# Nanobody design against UPF0235 protein EPO00_11490

The target was the UPF0235 protein EPO00_11490 from Chloroflexota, possibly a single domain of it. Its site was a strand surface bearing aliphatic side chains and arginines, bordered by helical residues and the N-terminal loop.

Target sequence: MSRPDDRARIPVRVTPRAGRDGIDGVVDGHLRVRVAVAPIDGAANAAVERLIGEALGIPPSSVATIRGARSRSKVIVIIGISPATITARWPGLVV

Starting nanobody (VHH): EVQLVESGGGVVQPGGSLRLSCAASGFTSDDILMYWYRQAAGIERELIASILNPDKINYVDSVKGRFTISRDNSENTMYLQMNSLRAEDTGLYYCAATDVLGGLKDGKGKDYWGQGTLVTVSS

Here is the predicted structure of the unmutated complex.
């Protein structure tokens, strides 16, 4: 009935081939993420998942790209973190 | 109509094993995230295991090494193999799923829950 308090889904917009990896905050409800990696199968997704995991203090296995695997606009699922914690960390993010 | 039906619960002694099944039907896509939750008396439901895809399986620390989640996509069935059961594992075990393509207007998907199967670990 109510949304689970132990997982979240967030929209992410990715800038590939940036100078270095980083999270730039929230624009228009989306988390903006820069990745430096070359475009190889899955490398950009793995970098995004790792950066989000590091920012939240959770293992990368708890973070997965579920939509937009080949797109700059992605949906990311995060396990073991409440939506409230996500919105506290990144105000304005659609969760 | 989407349904999740759990089975395999029962009474078992400490140190014993059970295998839970969750049969999923009525989904229109294969993009389904699946989870096991449990609820002990007087406590909120607790996520204990998840399978987001074959490479993204997660467990809470209290079950890690004792429980194994797996999924047979050809039968749309998820399993939880529970070994080395302890009294604190007693509770109602729920299957849950997110249909990633459901509820697409805000990208959130749609969540579904089973009715639960009871596991009792007692000597």
């Amino acid at each position: 009935m109510s949304r689970p308090d132990d997982r979240a889904r967030i929209p992410v917009r990715v800038t590939p081939r940036a100078g270095r990896d980083g999270i730039d905050g929230v624009v228009d409800g989306h988390l903006r993420v820069r990745v430096a990696v070359a475009p190889i199968d899955g490398a950009a997704n793995a970098a995004v998942e790792r950066l989000i995991g590091e920012a939240l203090g959770i293992p990368p296995s708890s973070v997965a790209t579920i939509r937009g695997a080949r797109s700059r606009s992605k949906v990311i699922v995060i396990i073991g973190i409440s939506p409230a914690t996500i919105t506290a960390r990144w105000p304005g993010l659609v969760v | 109509e989407v349904q999740l039906v759990e089975s395999g619960g029962g009474v078992v002694q400490p140190g014993g094993s059970l295998r839970l099944s969750c049969a999923a039907s009525g989904f229109t896509s294969d993009d389904i995230l699946m989870y096991w939750y449990r609820q002990a008396a007087g406590i909120e439901r607790e996520l204990i295991a998840s399978i987001l895809n074959p490479d993204k399986i997660n467990y809470v620390d209290s079950v890690k090494g004792r429980f194994t989640i797996s999924r047979d996509n050809s039968e749309n069935t998820m399993y939880l193999q529970m070994n080395s059961l302890r009294a604190e594992d007693t509770g109602l075990y729920y299957c849950a799923a997110t249909d990633v393509l459901g509820g697409l207007k805000d990208g959130k998907g749609k969540d579904y829950w089973g009715q639960g199967t009871l596991v009792t670990v007692s000597s």

Residues are numbered sequentially along each chain, without an antibody numbering scheme. All structures and effects on binding came from computer modelling, and none was measured.

In the starting model, the binder's Tyr35, Tyr37, Thr98 and Asp111 surrounded target Arg7. CDR2 lay against the stretch from target Pro60 to Ala64, while binder Leu33 and Val100 rested on target Ile66. Each mutant was made from, and compared with, the best design so far, called the baseline.

1. K56R, in CDR2, was expected to reduce affinity sharply. The lysine had formed a salt bridge with target Glu49, hydrogen-bonded to the backbone of target Pro60 and Val63, and lain against Ser61 and Ala64. With arginine, the binder could not be placed reliably. Since the charge was preserved, the site probably suited lysine's compact ammonium group better than a broad guanidinium.

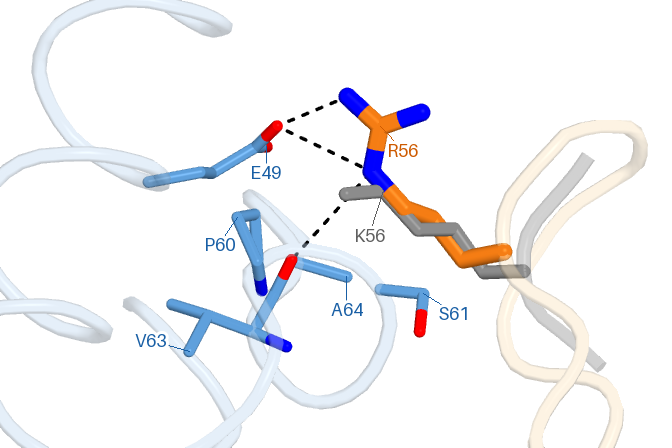
K56R beside target Glu49, Pro60, Ser61, Val63 and Ala64, with the old side chain in gray, the new one in orange and target residues in blue. The close-ups each come from a single predicted structure, whose polar contacts are dashed; the text follows the consensus of the predictions, so the two can differ.

2. D55R with G103L left predicted affinity about the same. Position 55 in CDR2 made no lasting contact with either side chain. In CDR3, Leu103 reached target Arg9 and Ile66, where glycine had made no steady contact, and binder Lys108 no longer sat near the like charge of target Arg3. These seemingly useful changes brought no net gain, and neither substitution was kept.

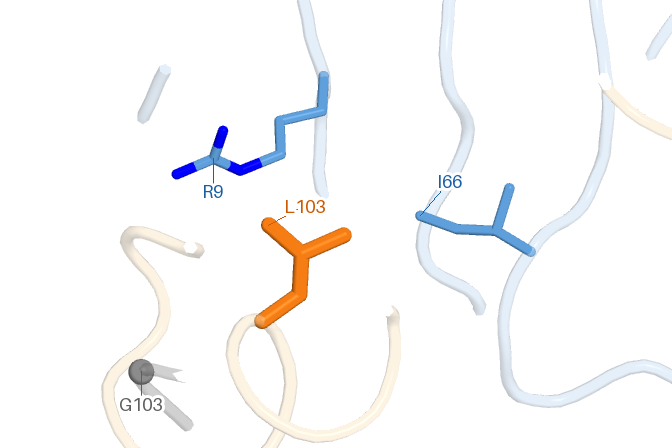
G103L near target Arg9 and Ile66, with the old binder laid onto the new pose.

3. K108R, in CDR3, made no appreciable difference to expected affinity. Arginine kept the backbone hydrogen bond to target Arg9 and still placed a positive charge near target Arg3. The hydrogen bond to the backbone of target Val95 disappeared, apparently at little cost. The baseline retained lysine.

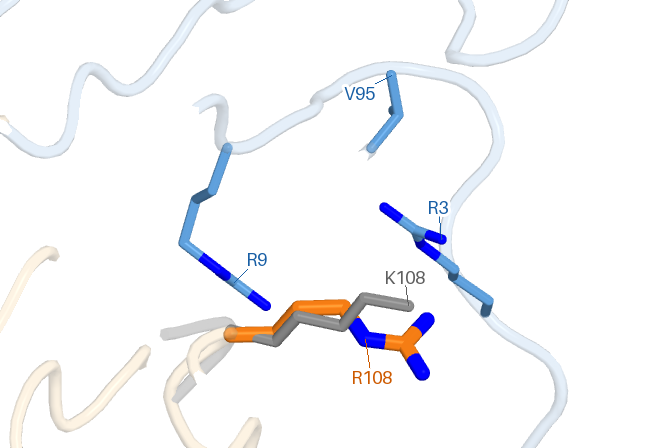
K108R with target Arg3, Arg9 and Val95.

4. Together, N58Y and G103L were expected to enhance affinity greatly. In CDR2, Asn58 had hydrogen-bonded to target Ser61 and Ser62, whereas tyrosine lay against target Ile79 and Gly80. Binder Leu103 again covered target Arg9 and Ile66, and its neighbor Leu104 gained target Val75. Binder Leu33 left target Ile66, and binder Lys108 was no longer close to target Arg3. Burial of more nonpolar surface was a plausible cause. The neutral result of mutant 2 pointed toward the tyrosine, although it may have needed the leucine. This mutant became the baseline.

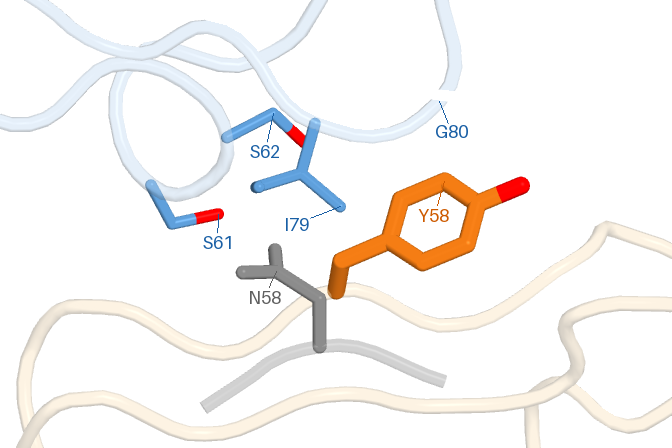
N58Y with target Ser61, Ser62, Ile79 and Gly80.

5. A large drop in predicted affinity followed D111Y in CDR3. The aspartate had formed a salt bridge with target Arg7, and the tyrosine mutant had no dependable binding geometry. Removing the countercharge, and adding bulk, probably disrupted the cluster around that arginine.

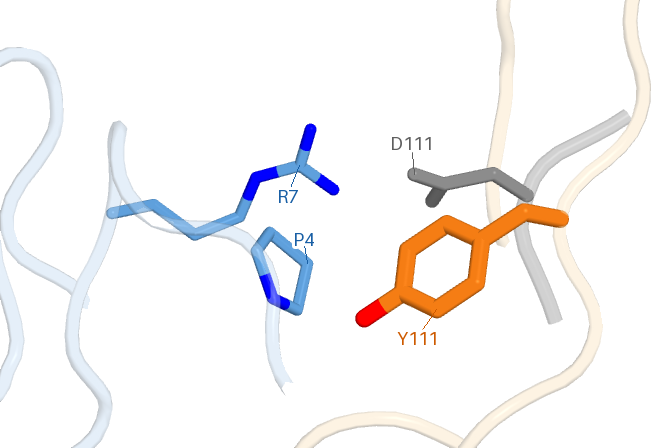
D111Y near target Pro4 and Arg7, with the mutant laid onto the earlier design's pose.

6. Y58N combined with L104V was expected to weaken affinity considerably. The restored asparagine traded contact with target Ile79 and Gly80 for a hydrogen bond to target Ser62. Binder Val104 still touched target Ile66, Arg67 and Val75, as leucine had. The contacts made loss of the aromatic ring the likelier cause, though this pair did not separate the effects.

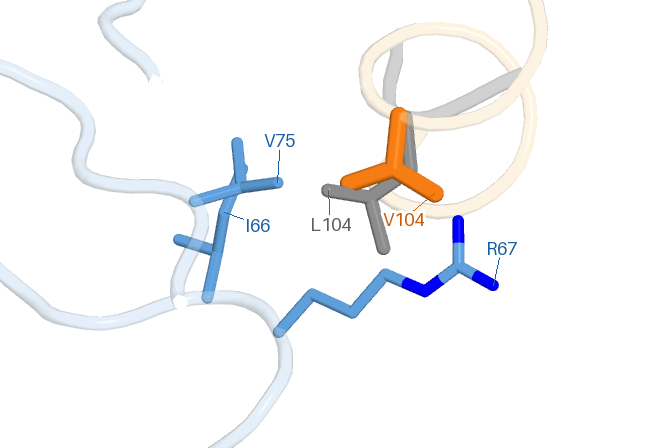
L104V with target Ile66, Arg67 and Val75.

7. G107Q and D111Q, both in CDR3, lowered expected affinity steeply. Gly107 had only grazed target Arg9, while glutamine bonded to its backbone and lay against target Ala8, Arg9, Pro83 and Val95. Binder Gln111 touched and hydrogen-bonded to target Arg7 but could not form a salt bridge. The binder shifted, its Leu52 gaining target Ala64 and Ile79 as its Tyr37 lost target Asp6 and Arg7. Taken with D111Y, this suggested that position 111 needed its charge.

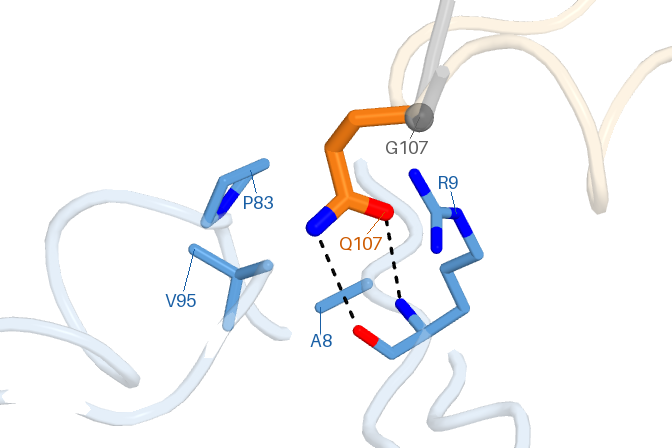
G107Q with target Ala8, Arg9, Pro83 and Val95, the old binder superimposed on the new pose.

8. The CDR3 pair V100E and G107R was expected to reduce affinity markedly. Binder Val100 had rested on target Ile66; glutamate instead made a salt bridge with target Arg67 and a backbone hydrogen bond to target Arg9. Binder Arg107 found no stable partner. Meanwhile, binder Tyr35 lost its hydrogen bond to target Arg7, and binder Leu104 lost target Arg67 and Val75. The new ion pair apparently could not offset these losses, and either substitution could have been responsible.

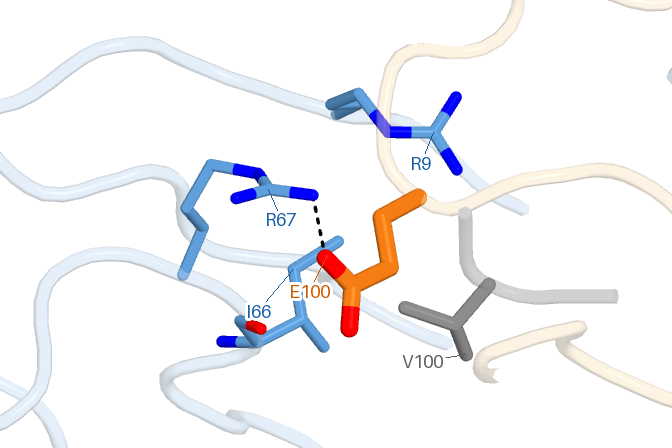
V100E with target Arg9, Ile66 and Arg67.

9. With Y35N in CDR1, predicted affinity fell. The tyrosine had both lain against and hydrogen-bonded to target Arg7, which asparagine seemed too short to reach. Binder Leu104 also lost target Arg67 and Val75. New contacts from binder Leu33, Thr98 and Val100, to target Ile79, Arg7 and Arg9 respectively, did not compensate.

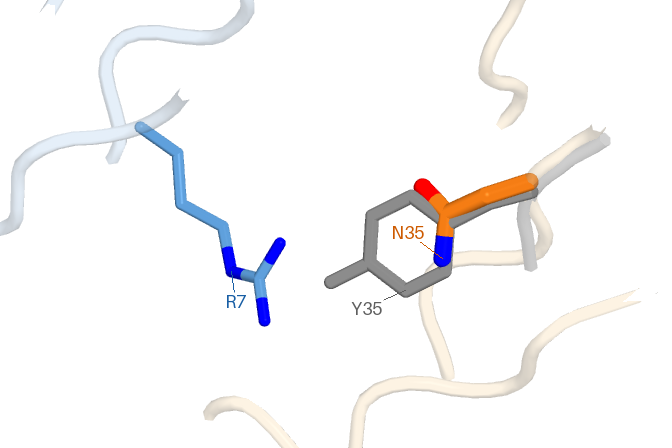
Y35N beside target Arg7.

10. I57L, in CDR2, was expected to reduce affinity. Isoleucine had used its backbone to hydrogen-bond with target Ser61, including a main-chain pairing, whereas leucine hardly met that residue. The β-branched side chain may have held the backbone in a suitable shape, which would explain why even an isomer carried a cost.

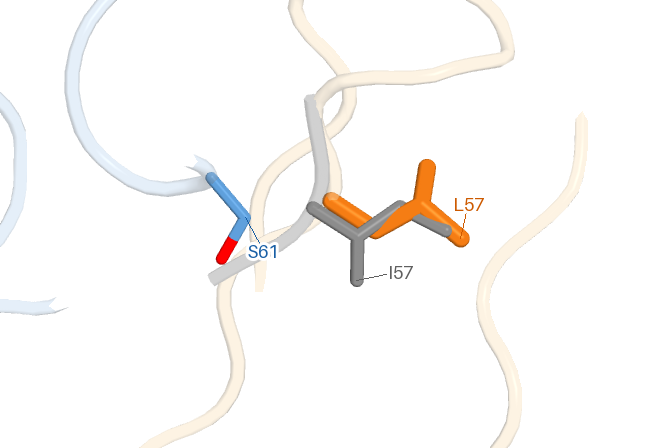
I57L beside target Ser61.

11. Y35V with L103W brought a large loss of predicted affinity. Binder Val35 only brushed target Arg7, lacking tyrosine's ring and hydroxyl. Binder Trp103 left target Ile66, spread over target Arg7, Ala8, Arg9 and Val77, and made a backbone hydrogen bond to Arg9. Binder Leu33 and Leu104 gained target Ile79 and Arg9, respectively. The result agreed with the cost of removing Tyr35 in mutant 9, though the bulky tryptophan may have added to it.

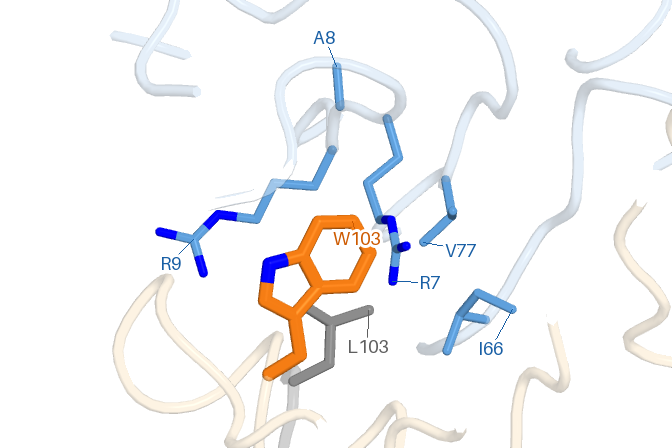
L103W with target Arg7, Ala8, Arg9, Ile66 and Val77.

12. Expected affinity was essentially unchanged by D55I with L104V, and the baseline stood. Binder position 55 remained at the fringe of target Ser61. Binder Val104 kept target Ile66 and Arg67, lost Val75 and gained a backbone hydrogen bond to Arg9. Valine thus appeared tolerable here, which further implicated Y58N in the decline of mutant 6.

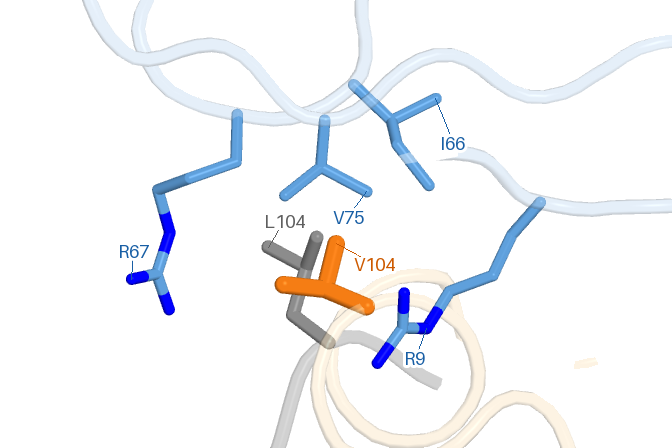
L104V with target Arg9, Ile66, Arg67 and Val75.

13. K56M in CDR2 and T98W in CDR3 were together expected to reduce affinity severely. Methionine gave up lysine's salt bridge and its hydrogen bonds to the target backbone, settling on target Ala64, Val77 and Ile79. Tryptophan replaced threonine's hydrogen bond to target Arg7 with packing along Arg7, Ala8 and Arg9. The pose moved, and despite some new contacts, binder Tyr37 lost its bond to target Arg7 and binder Leu104 lost target Arg67 and Val75. Nonpolar bulk seemed a poor exchange for directed polar bonds, although neither substitution was isolated.

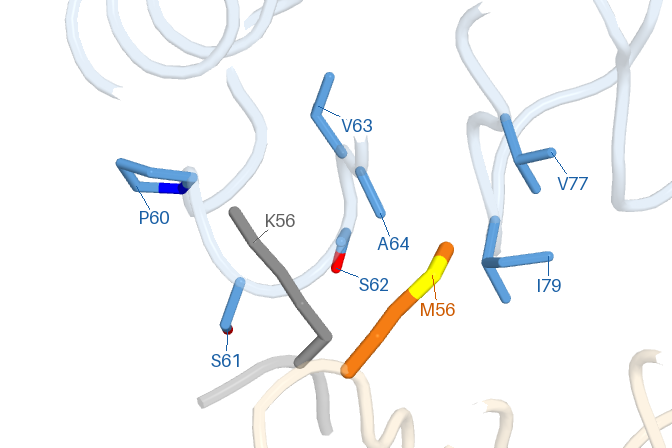
K56M with target Pro60 through Ala64, Val77 and Ile79.

14. S50F, in CDR2, cut predicted affinity heavily. The serine had scarcely reached target Ile79, while phenylalanine pressed against target Ser62 and Ile79. The binder moved, bringing its Tyr58 onto target Ser61 and Ser62 and its Tyr37 onto target Pro4. Binder Tyr35 lost target Arg7, and Tyr37 lost its hydrogen bond to target Asp6. The ring probably acted as a wedge where there was little room.

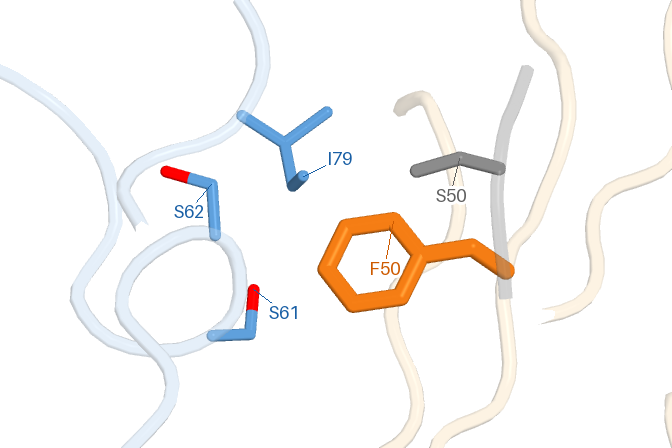
S50F with target Ser61, Ser62 and Ile79.

15. G107T was expected to leave affinity much as it was. Like glycine, threonine made only glancing contact with target Arg9. This CDR3 position could evidently hold a small side chain, but the substitution was not carried forward.

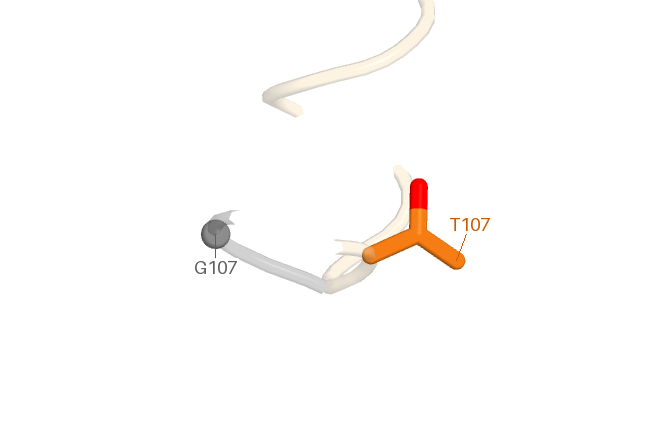
G107T, with the old binder laid onto the new pose and no target residue close enough to be drawn.

16. G107P was expected to enhance affinity. Where glycine had merely skimmed target Arg9, proline sat against both Arg9 and Val95. Nearby, binder Leu103 gained target Val77, binder Leu104 made a backbone hydrogen bond to target Arg9, and binder Lys108 lay against target Arg3. Proline's ring may have supplied packing while stiffening CDR3 in a favorable shape. This mutant became the baseline.

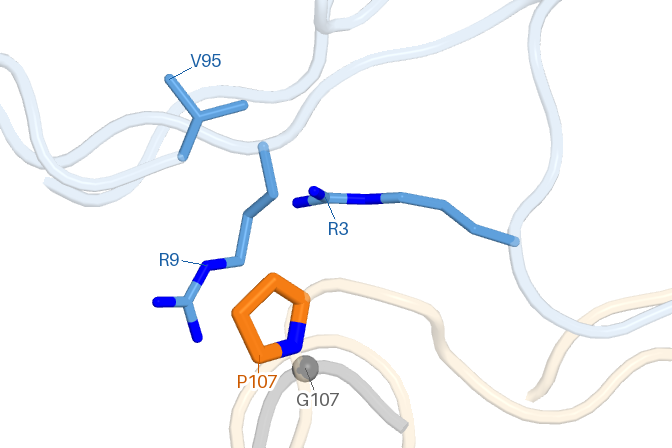
G107P with target Arg3, Arg9 and Val95.

17. D55R alone had little effect on predicted affinity and was not kept. Aspartate and arginine both made only marginal contact with target Ser61. Such indifference to charge reversal, like the earlier result with isoleucine, fitted a position at the edge of the interface.

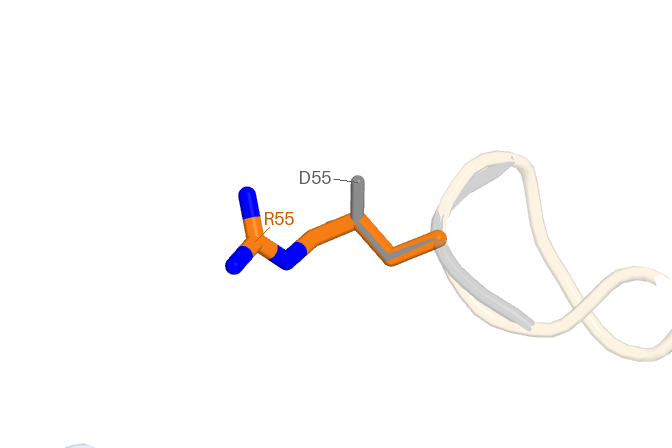
D55R, with no target residue close enough to be drawn.

The best design was mutant 16, which carried N58Y, G103L and G107P. Its interface was modelled with confidence, and its expected affinity was far higher than that of the starting nanobody.

Final sequence: EVQLVESGGGVVQPGGSLRLSCAASGFTSDDILMYWYRQAAGIERELIASILNPDKIYYVDSVKGRFTISRDNSENTMYLQMNSLRAEDTGLYYCAATDVLGLLKDPKGKDYWGQGTLVTVSS

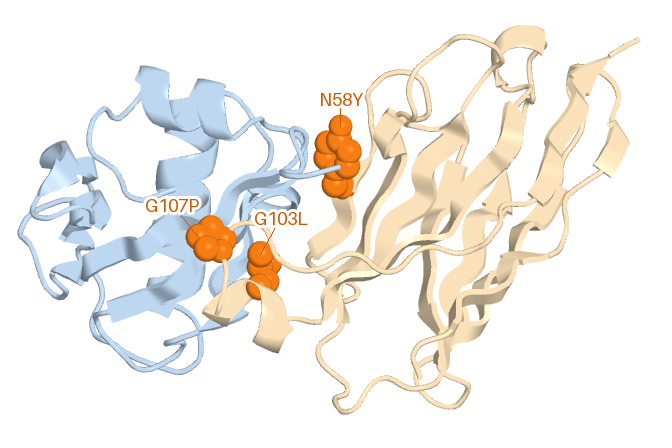
The final complex, with the target in pale blue, the binder in pale orange and side chains that differ from the start as orange spheres.

Overall, the predictions favored a binder with polar anchors flanking a nonpolar patch. Around target Arg7 and Asp6, they favored a carboxylate at binder position 111 and tyrosine at 35, supported by framework Tyr37 and Leu47, which were never varied. Near target Glu49 and Ser61, they favored lysine at binder position 56 and isoleucine at 57. The target's strand surface was best matched by an aromatic ring at binder position 58, aliphatic side chains at 100, 103 and 104, and proline at 107. Binder position 55 was permissive, and 108 accepted lysine or arginine.

The predictions disfavored bulk at binder position 50, loss of the charge at 111 or the ring at 35, and even conservative replacements at 56 and 57. Tryptophan at 98 or 103 and glutamate at 100 remained suspect, having appeared only in paired substitutions. Added contacts were favored only when the polar anchors stayed intact.